# Editing a nanobody against a Streptomyces MarR family regulator

The target, a MarR family winged helix-turn-helix transcriptional regulator from Streptomyces: MSGVSEARPSQSIGHVAAGLVACLPALNRSIERGIAGQLPYPKLPERQLALLQYVAEHDGATVHKAAGALRMMPNNVSALVTRLTEAGLLERHQDDTDRRVAHLRVTAKARQRISEVEDIAAAQLASALRTLTDGDLEALGSALGALEALTRRLRDHCA

The starting nanobody: QVQLVESGGGLVQPGGSLRLSCAASGSTFRDVDMGWYRQAPGKQRELVAHIRSNGNADYADSVKGRFTISRDNAKNTVYLQMNSLKPEDTAVYYCNEYRRSPSGRLIRGGGFEDSWGQGTQVTVSS

Predicted starting complex, target first:
Amino acid sequence: MSGVSEARPSQSIGHVAAGLVACLPALNRSIERGIAGQLPYPKLPERQLALLQYVAEHDGATVHKAAGALRMMPNNVSALVTRLTEAGLLERHQDDTDRRVAHLRVTAKARQRISEVEDIAAAQLASALRTLTDGDLEALGSALGALEALTRRLRDHCA
Amino acid sequence: QVQLVESGGGLVQPGGSLRLSCAASGSTFRDVDMGWYRQAPGKQRELVAHIRSNGNADYADSVKGRFTISRDNAKNTVYLQMNSLKPEDTAVYYCNEYRRSPSGRLIRGGGFEDSWGQGTQVTVSS
Repeated sequence: MSGVSEARPSQSIGHVAAGLVACLPALNRSIERGIAGQLPYPKLPERQLALLQYVAEHDGATVHKAAGALRMMPNNVSALVTRLTEAGLLERHQDDTDRRVAHLRVTAKARQRISEVEDIAAAQLASALRTLTDGDLEALGSALGALEALTRRLRDHCA
Repeated sequence: QVQLVESGGGLVQPGGSLRLSCAASGSTFRDVDMGWYRQAPGKQRELVAHIRSNGNADYADSVKGRFTISRDNAKNTVYLQMNSLKPEDTAVYYCNEYRRSPSGRLIRGGGFEDSWGQGTQVTVSS
């Protein structure tokens, strides 16, 4: 009775990293193509969208804080703010005590654009997820928290 | 899980007013952002007004100056006061919430397909 238990080898860091490098860009490209095919207008450039999403999540952020968080030069963020303000997607509100400081807010137009992108992406993903096995769906669901934690660790490492 | 119930819709003449209510049941209403959306037949659902947990609001250009969003955290309720109504405002109106993930991302509550209530119909016609 030498039952050698075949324990499944634990996932190596190298194996998981290689898998994520291989699959995440392909997944993202598929989602992006679906969004582009369904939007009635051109999708915003990535830096513009990133700034809008940051401000939507951090109402009242300054250019300085946004630049730090997005790892962009402050002059580049200021130029994006000007373009997005002219497009009706951001507003500047002057600080009550320091007129050189402006606090950024997204407009309802910007929230609508973010929501439309999210709805298209979610509908596309839901359609694809329905074609997966129950086991694959459960595996993806279980991984969501880990992916969020990894994203947070990558963001903190670069700060 | 939060359940959202919209009410207050009806038939009004152009120039009229209605006040919509969205009652939330479930956990921490005061910590979430709330939004009113509308969907006319054959059109995509669109954001009308958004109110943050701190009370700051923003509005679609088509309703600015006519609509006001407000919240009453004691009653777990968000309101939409609609004045100077136009036929173009005819739609089913829905509310929804945004919650923060542990990483700080705003996520529409309850999943995209299952988070919407029945809505309340607003019809503006002469």

The site was largely helical and rich in charge. The binder's framework and CDR2 met the target around Asp59, Ala108, Arg111 and Gln112, while CDR3 reached Glu57, Ser115, Glu118, Asp119, Ala122, Arg130 and Glu148. Residues are numbered sequentially along each chain, not by an antibody scheme, and every edit was made in the binder. No binding was measured here; all structures and outcomes are predictions.

1. Gly109Ser with Gly111Leu, scored against the target, gave a predicted gain in affinity over the start. Neither CDR3 glycine had held a steady contact, nor did Ser109. Leu111, however, lay against target Glu118 and Ala122, while binder Phe112 let go of Glu118. Leucine plausibly suited the alanine methyl and the glutamate's carbon stem, though the edits were not tested apart. Both were carried forward.

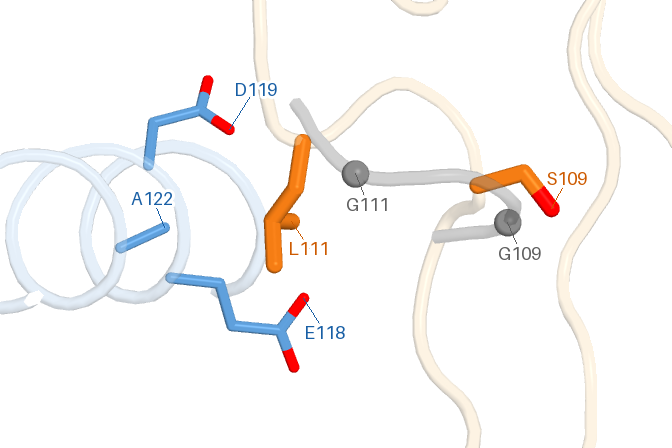
Gly111Leu and Gly109Ser near target Glu118, Asp119 and Ala122, with the old binder laid onto the new pose, old side chains gray, new ones orange and target residues blue. Each close-up shows one of several predicted models, with close polar atoms joined by dashes; the text follows the consensus of the predictions, so the two can differ.

2. With Leu111Tyr and Phe112Val, predicted affinity fell below that of the best design so far. Tyr111 covered the same target residues as leucine, but Val112 lacked phenylalanine's contact with target Ala122, probably for want of reach. The backbone of binder Ser103 also lost a hydrogen bond to target Arg155. The pair was dropped.

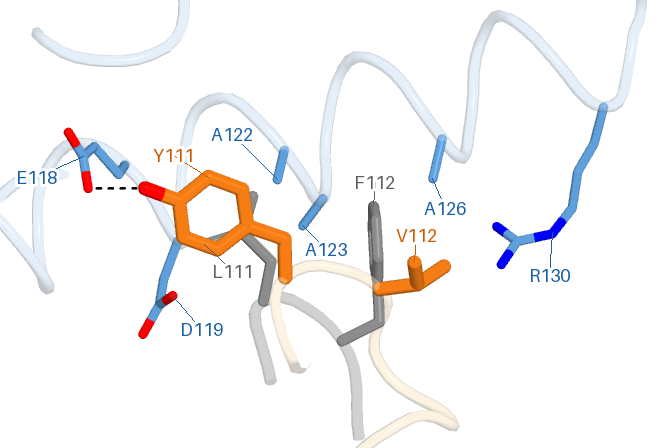
Leu111Tyr and Phe112Val beside target Glu118, Asp119, Ala122 and Arg130.

3. According to the structural model, Asn54Arg with Tyr98Trp increased binding. Asn54 in CDR2 had hydrogen-bonded to target Asp59, and Tyr98 in CDR3 had grazed target Ser115, yet neither replacement made a steady contact. New hydrogen bonds appeared elsewhere, from framework Tyr37 to target Ser115 and from the binder's Ser103 backbone to target Glu148, so the benefit may have been indirect. This mutant became the best design so far.

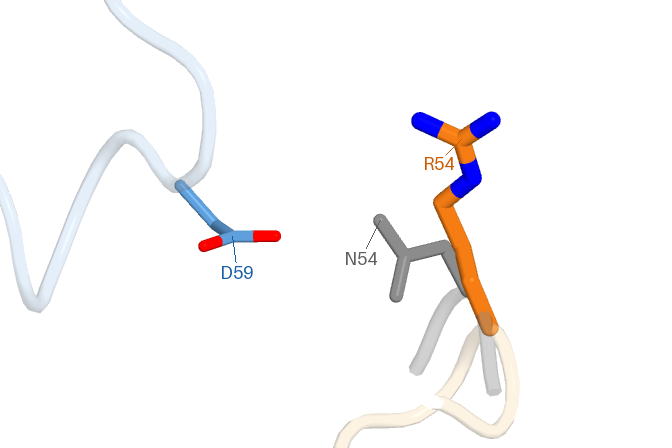
Asn54Arg near target Asp59.

4. Ser103Tyr with Leu106His, both in CDR3, brought a predicted loss in affinity. Ser103 had hydrogen-bonded to target Glu148 and Arg155, whereas the bulky tyrosine rested on target Leu144 and Gly145. His106 kept leucine's contacts with target Glu57 and added a hydrogen bond, but binder Arg100 and Arg105 lost their bonds to that glutamate. The new contacts apparently did not repay the old, and neither edit was kept.

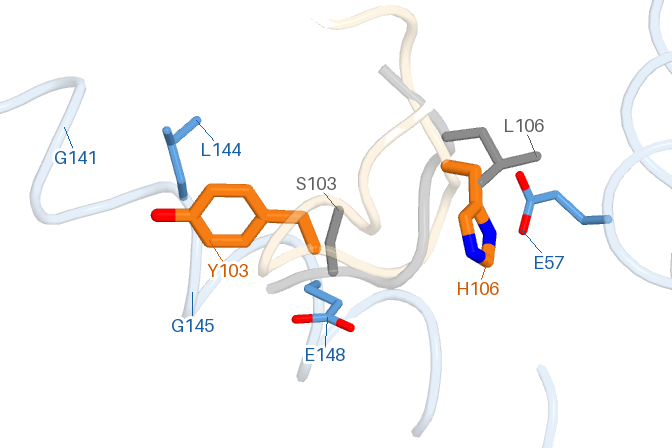
Ser103Tyr and Leu106His with target Glu57, Leu144, Gly145 and Glu148, the old binder laid onto the new pose.

5. For Arg52Lys with Arg100Lys, predicted affinity was diminished. In CDR2, Lys52 gave up arginine's salt bridge to target Asp59 and hydrogen-bonded to the backbone of target Ala56 instead of Val106. In CDR3, Lys100 only brushed target Glu57, whose backbone Arg100 had bonded. Keeping the charge evidently did not replace arginine's reach and broad hydrogen-bonding head. The mutant was set aside.

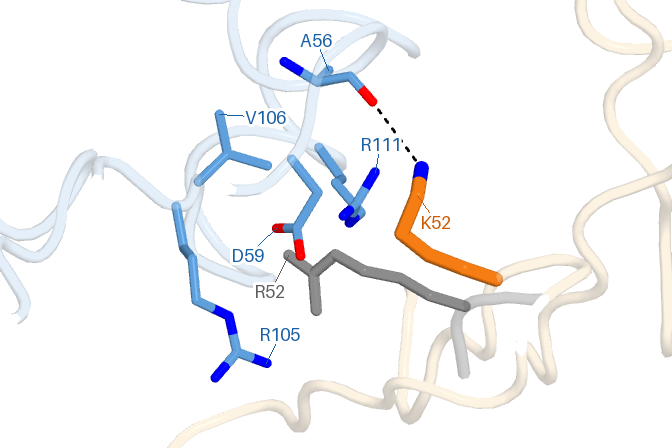
Arg52Lys among target Ala56, Asp59, Arg105, Val106 and Arg111.

6. In the model, Leu106Met with Leu111Asp sharply decreased binding, and the binder could not be placed reliably. The leucines had rested on target Glu57 and on target Glu118 and Ala122, respectively. Aspartate would bring negative charge up to the acidic Glu118 and Asp119, a likely though unproven cause. Both leucines stayed.

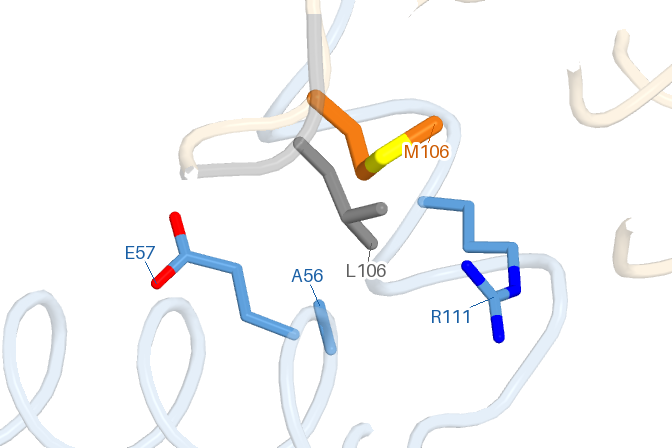
Leu106Met near target Ala56, Glu57 and Arg111.

7. Trp98Tyr with Ser101Ile scored as a large loss in predicted affinity. Tyr98 again grazed target Ser115, and Ile101 lacked serine's faint contact with target Glu148. The hydrogen bonds gained in mutant 3 disappeared, as did the one from binder Arg100 to target Glu57. Trp98 and Ser101 may have helped shape CDR3 while hardly touching the target, and both were retained.

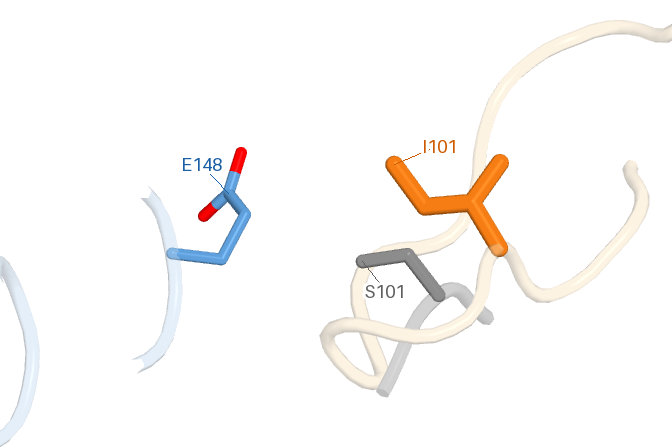
Ser101Ile near target Glu148.

8. Under Asn56Ser and Arg100Asn, predicted affinity dropped far below that of the best design so far. Ser56 in CDR2 skimmed target Asp59 and Arg105 just as asparagine had. The short Asn100 lost the hydrogen bond to the target's Glu57 backbone, and the bonds gained in mutant 3 went too. Suspicion fell mainly on position 100, and the pair was discarded.

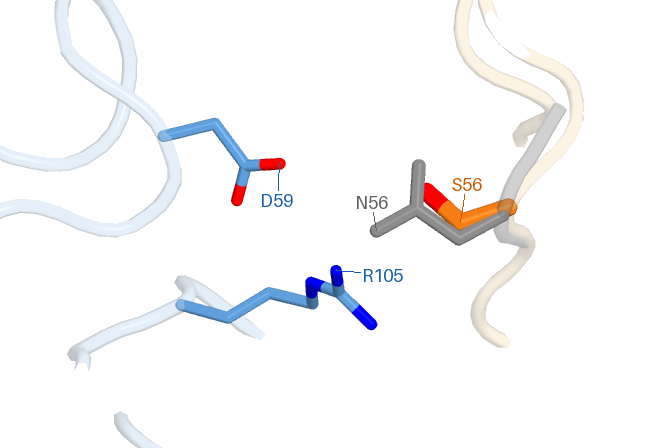
Asn56Ser beside target Asp59 and Arg105.

9. The model had Arg100Glu with Arg105Asn greatly weakening binding, leaving no trustworthy arrangement of the complex. Both binder arginines had engaged target Glu57, Arg100 through a hydrogen bond to its backbone and Arg105 through a salt bridge. Reversing one charge and removing the other probably made CDR3 a poor match for this acidic surface. Neither edit survived.

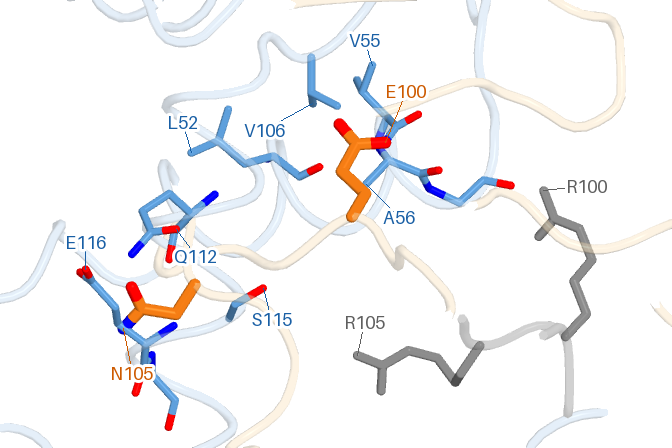
Arg105Asn and Arg100Glu laid onto the earlier design's pose, near target Ala56, Glu57, Gln112, Ser115 and Glu116.

10. Asp33Tyr with Arg105His produced a steep predicted loss in affinity, with no dependable docking. Asp33 in CDR1 had lain at the fringe of target Arg111, and binder Arg105 had paired with target Glu57. Crowding by tyrosine and loss of the salt bridge were both possible causes, which this mutant could not separate. It was not kept.

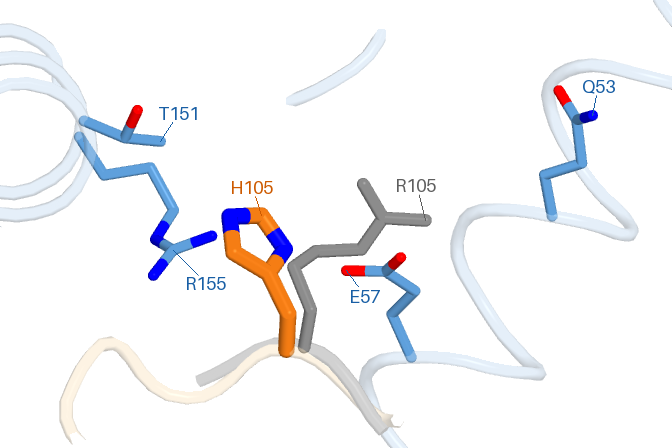
Arg105His near target Gln53, Glu57, Thr151 and Arg155.

11. With Arg108Leu and Leu111Arg, affinity was predicted to decline. Binder Arg108 had hydrogen-bonded to target Ser115 and formed a salt bridge with Asp119, whereas Leu108 held no steady contact. The binder's new Arg111 paired with target Glu118 and Asp119 but left Ala122, and binder Tyr37 lost target Ser115. Moving the charge along CDR3 seemed no substitute for the original layout, which stayed.

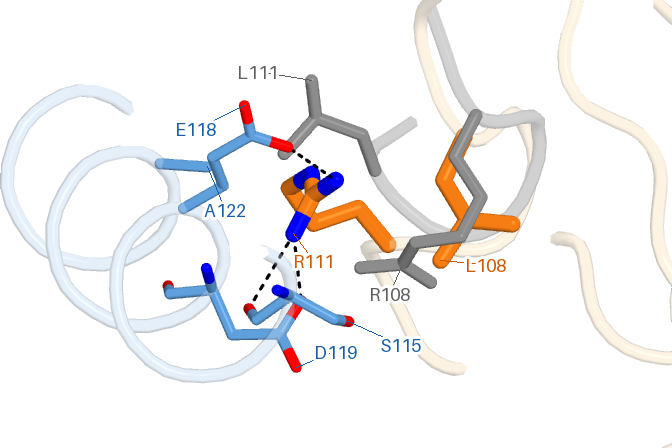
Leu111Arg and Arg108Leu against target Ser115, Glu118, Asp119 and Ala122.

12. According to the model, Arg100Pro with Leu111Tyr decreased binding severely, and the binder's placement became uncertain. Proline could not supply Arg100's hydrogen bond to the target's Glu57 backbone and may have bent the loop. Tyr111 had still reached target Glu118 and Ala122 in mutant 2, making proline the likelier cause. Both edits were dropped.

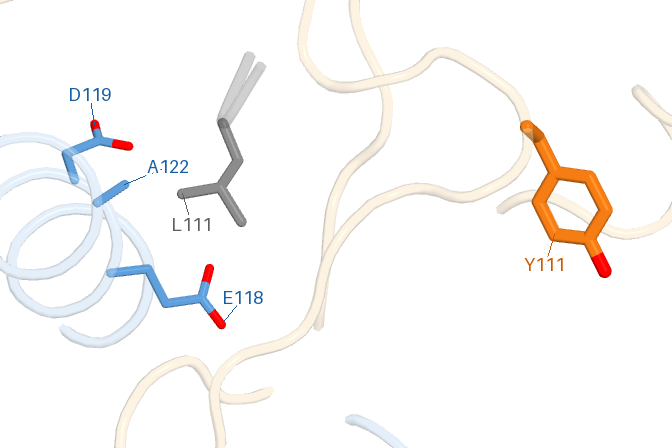
Leu111Tyr laid onto the earlier design's pose, beside target Glu118, Asp119 and Ala122.

13. Pro102Asp with Ile107Leu, both in CDR3, gave a large predicted loss in affinity. Asp102 kept proline's backbone hydrogen bond to target Arg152 and added one to Glu148, but set its negative charge beside that glutamate. Leu107 merely grazed target Glu118, where isoleucine had made no steady contact, and the bonds gained in mutant 3 vanished. Repulsion and a looser loop may both have contributed, and the pair was set aside.

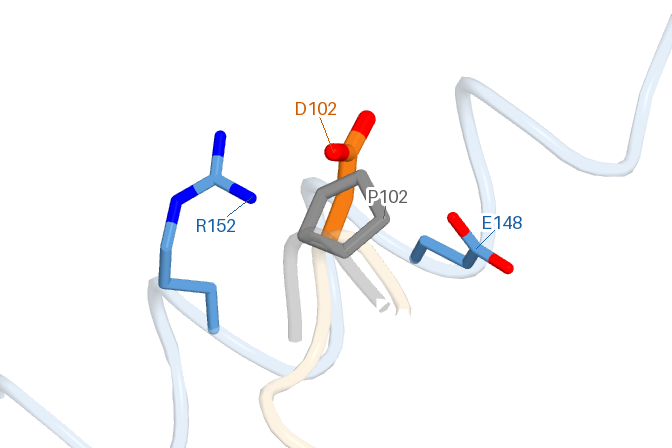
Pro102Asp beside target Glu148 and Arg152.

14. For Arg52Asp with Ser103Gln, predicted affinity held about level. Asp52 replaced a salt bridge to target Asp59 with a like-charge encounter, and Gln103 touched target Glu148 without serine's hydrogen bonds. Binder Arg52 had itself sat close to the positive target Arg105 and Arg111, so relief of that repulsion may have offset the losses. The best design so far stood.

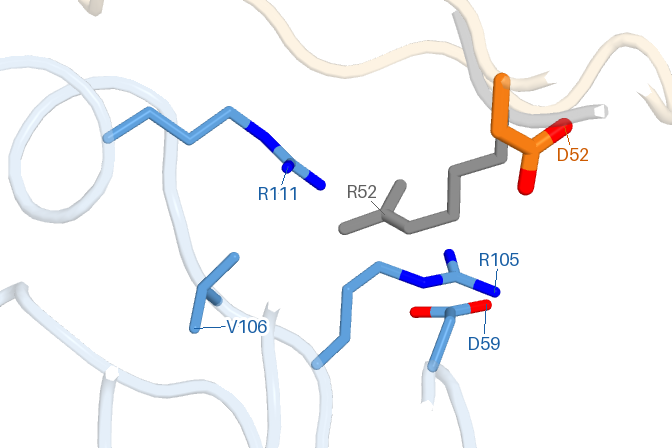
Arg52Asp among target Asp59, Arg105, Val106 and Arg111.

15. In the structural model, Arg100Val with Arg108Leu reduced binding drastically and yielded no credible complex. Nonpolar side chains could reproduce neither Arg100's hydrogen bond to target Glu57 nor Arg108's bonds to target Ser115 and Asp119. CDR3 had presumably lost its polar anchors on an acidic face. Both arginines were retained.

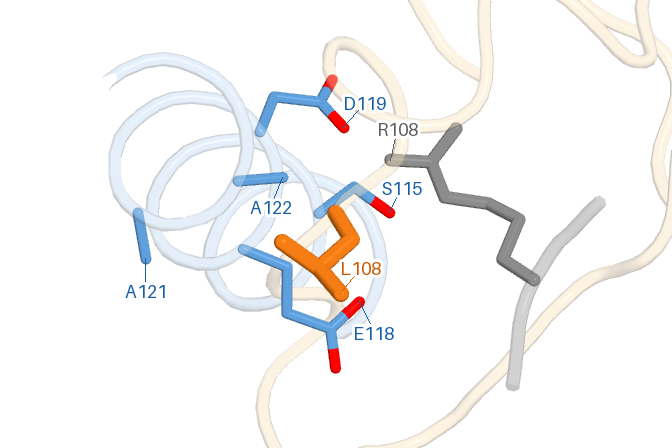
Arg108Leu laid onto the earlier design's pose, near target Ser115, Glu118, Asp119 and Ala122.

16. Leu106Phe with Leu111Tyr came out as a heavy loss in predicted affinity, without a settled position for the binder. Aromatic rings replaced the leucines that had lain against target Glu57, Glu118 and Ala122. Their bulk may have disturbed the fit, although no reliable contacts were available to show this. The mutant was discarded.

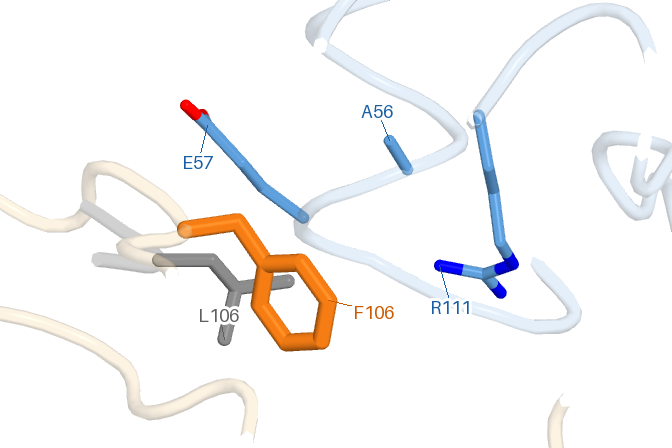
Leu106Phe near target Ala56, Glu57 and Arg111.

17. With Arg52Thr and Arg105His, predicted affinity improved over the best design so far. Thr52 hydrogen-bonded to target Asp59 without bringing charge near the target's arginines, and His105 stayed against target Glu57, trading the salt bridge for a hydrogen bond. Nearby, binder Arg54 and Asp58 gained hydrogen bonds to the backbones of target Asp59 and Ala108. Both edits were kept, and in hindsight the loss in mutant 10 probably owed more to Asp33Tyr.

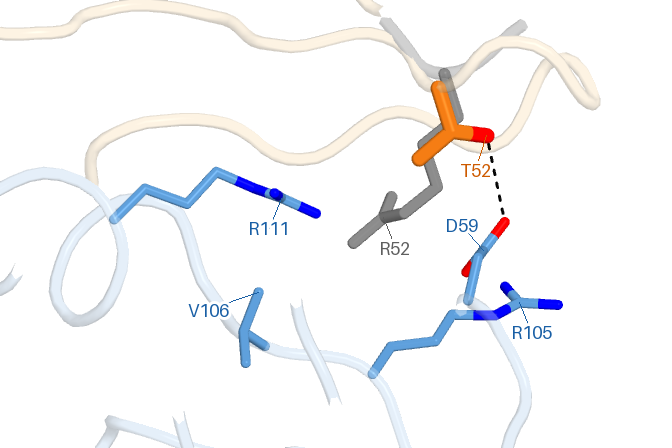
Arg52Thr among target Asp59, Arg105, Val106 and Arg111.

Mutant 17 was the overall best, with a confidently modelled interface and predicted binding far better than the start. It carried Arg52Thr, Asn54Arg, Tyr98Trp, Arg105His, Gly109Ser and Gly111Leu.

Its sequence: QVQLVESGGGLVQPGGSLRLSCAASGSTFRDVDMGWYRQAPGKQRELVAHITSRGNADYADSVKGRFTISRDNAKNTVYLQMNSLKPEDTAVYYCNEWRRSPSGHLIRSGLFEDSWGQGTQVTVSS

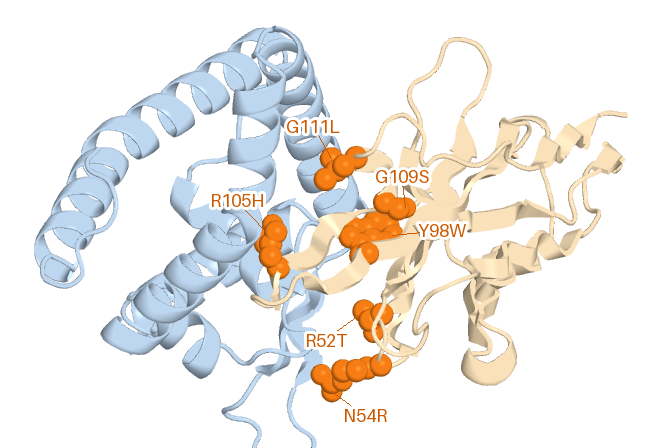
The whole final complex, with the target pale blue, the binder pale orange and side chains that differ from the start as orange spheres.

Because the edits came in pairs, what this target wants at any single position remains an inference. In CDR3, the predictions favored hydrogen-bond donors facing the acidic surface: Arg100 and histidine or arginine at 105 for target Glu57, and Arg108 for target Ser115, Glu118 and Asp119. Every mutant that replaced Arg100 or Arg108 fared worse. They also favored medium-sized nonpolar leucines at 106 and 111, and keeping Trp98, Ser101, Pro102 and Phe112.

In CDR2, the predictions favored a small, neutral, polar residue at 52, between the target's Asp59 and its arginines, with Arg54 and Asn56 also bonding to Asp59. Binder Leu47, His50 and Asp58 held target Arg111, binder Tyr37 bonded to target Ser115, and binder Glu113 paired with target Arg130, though none of these binder residues was varied. The predictions argued against acidic side chains at binder positions 100, 102 and 111, and against bulky aromatic rings at 33, 103, 106 and 111.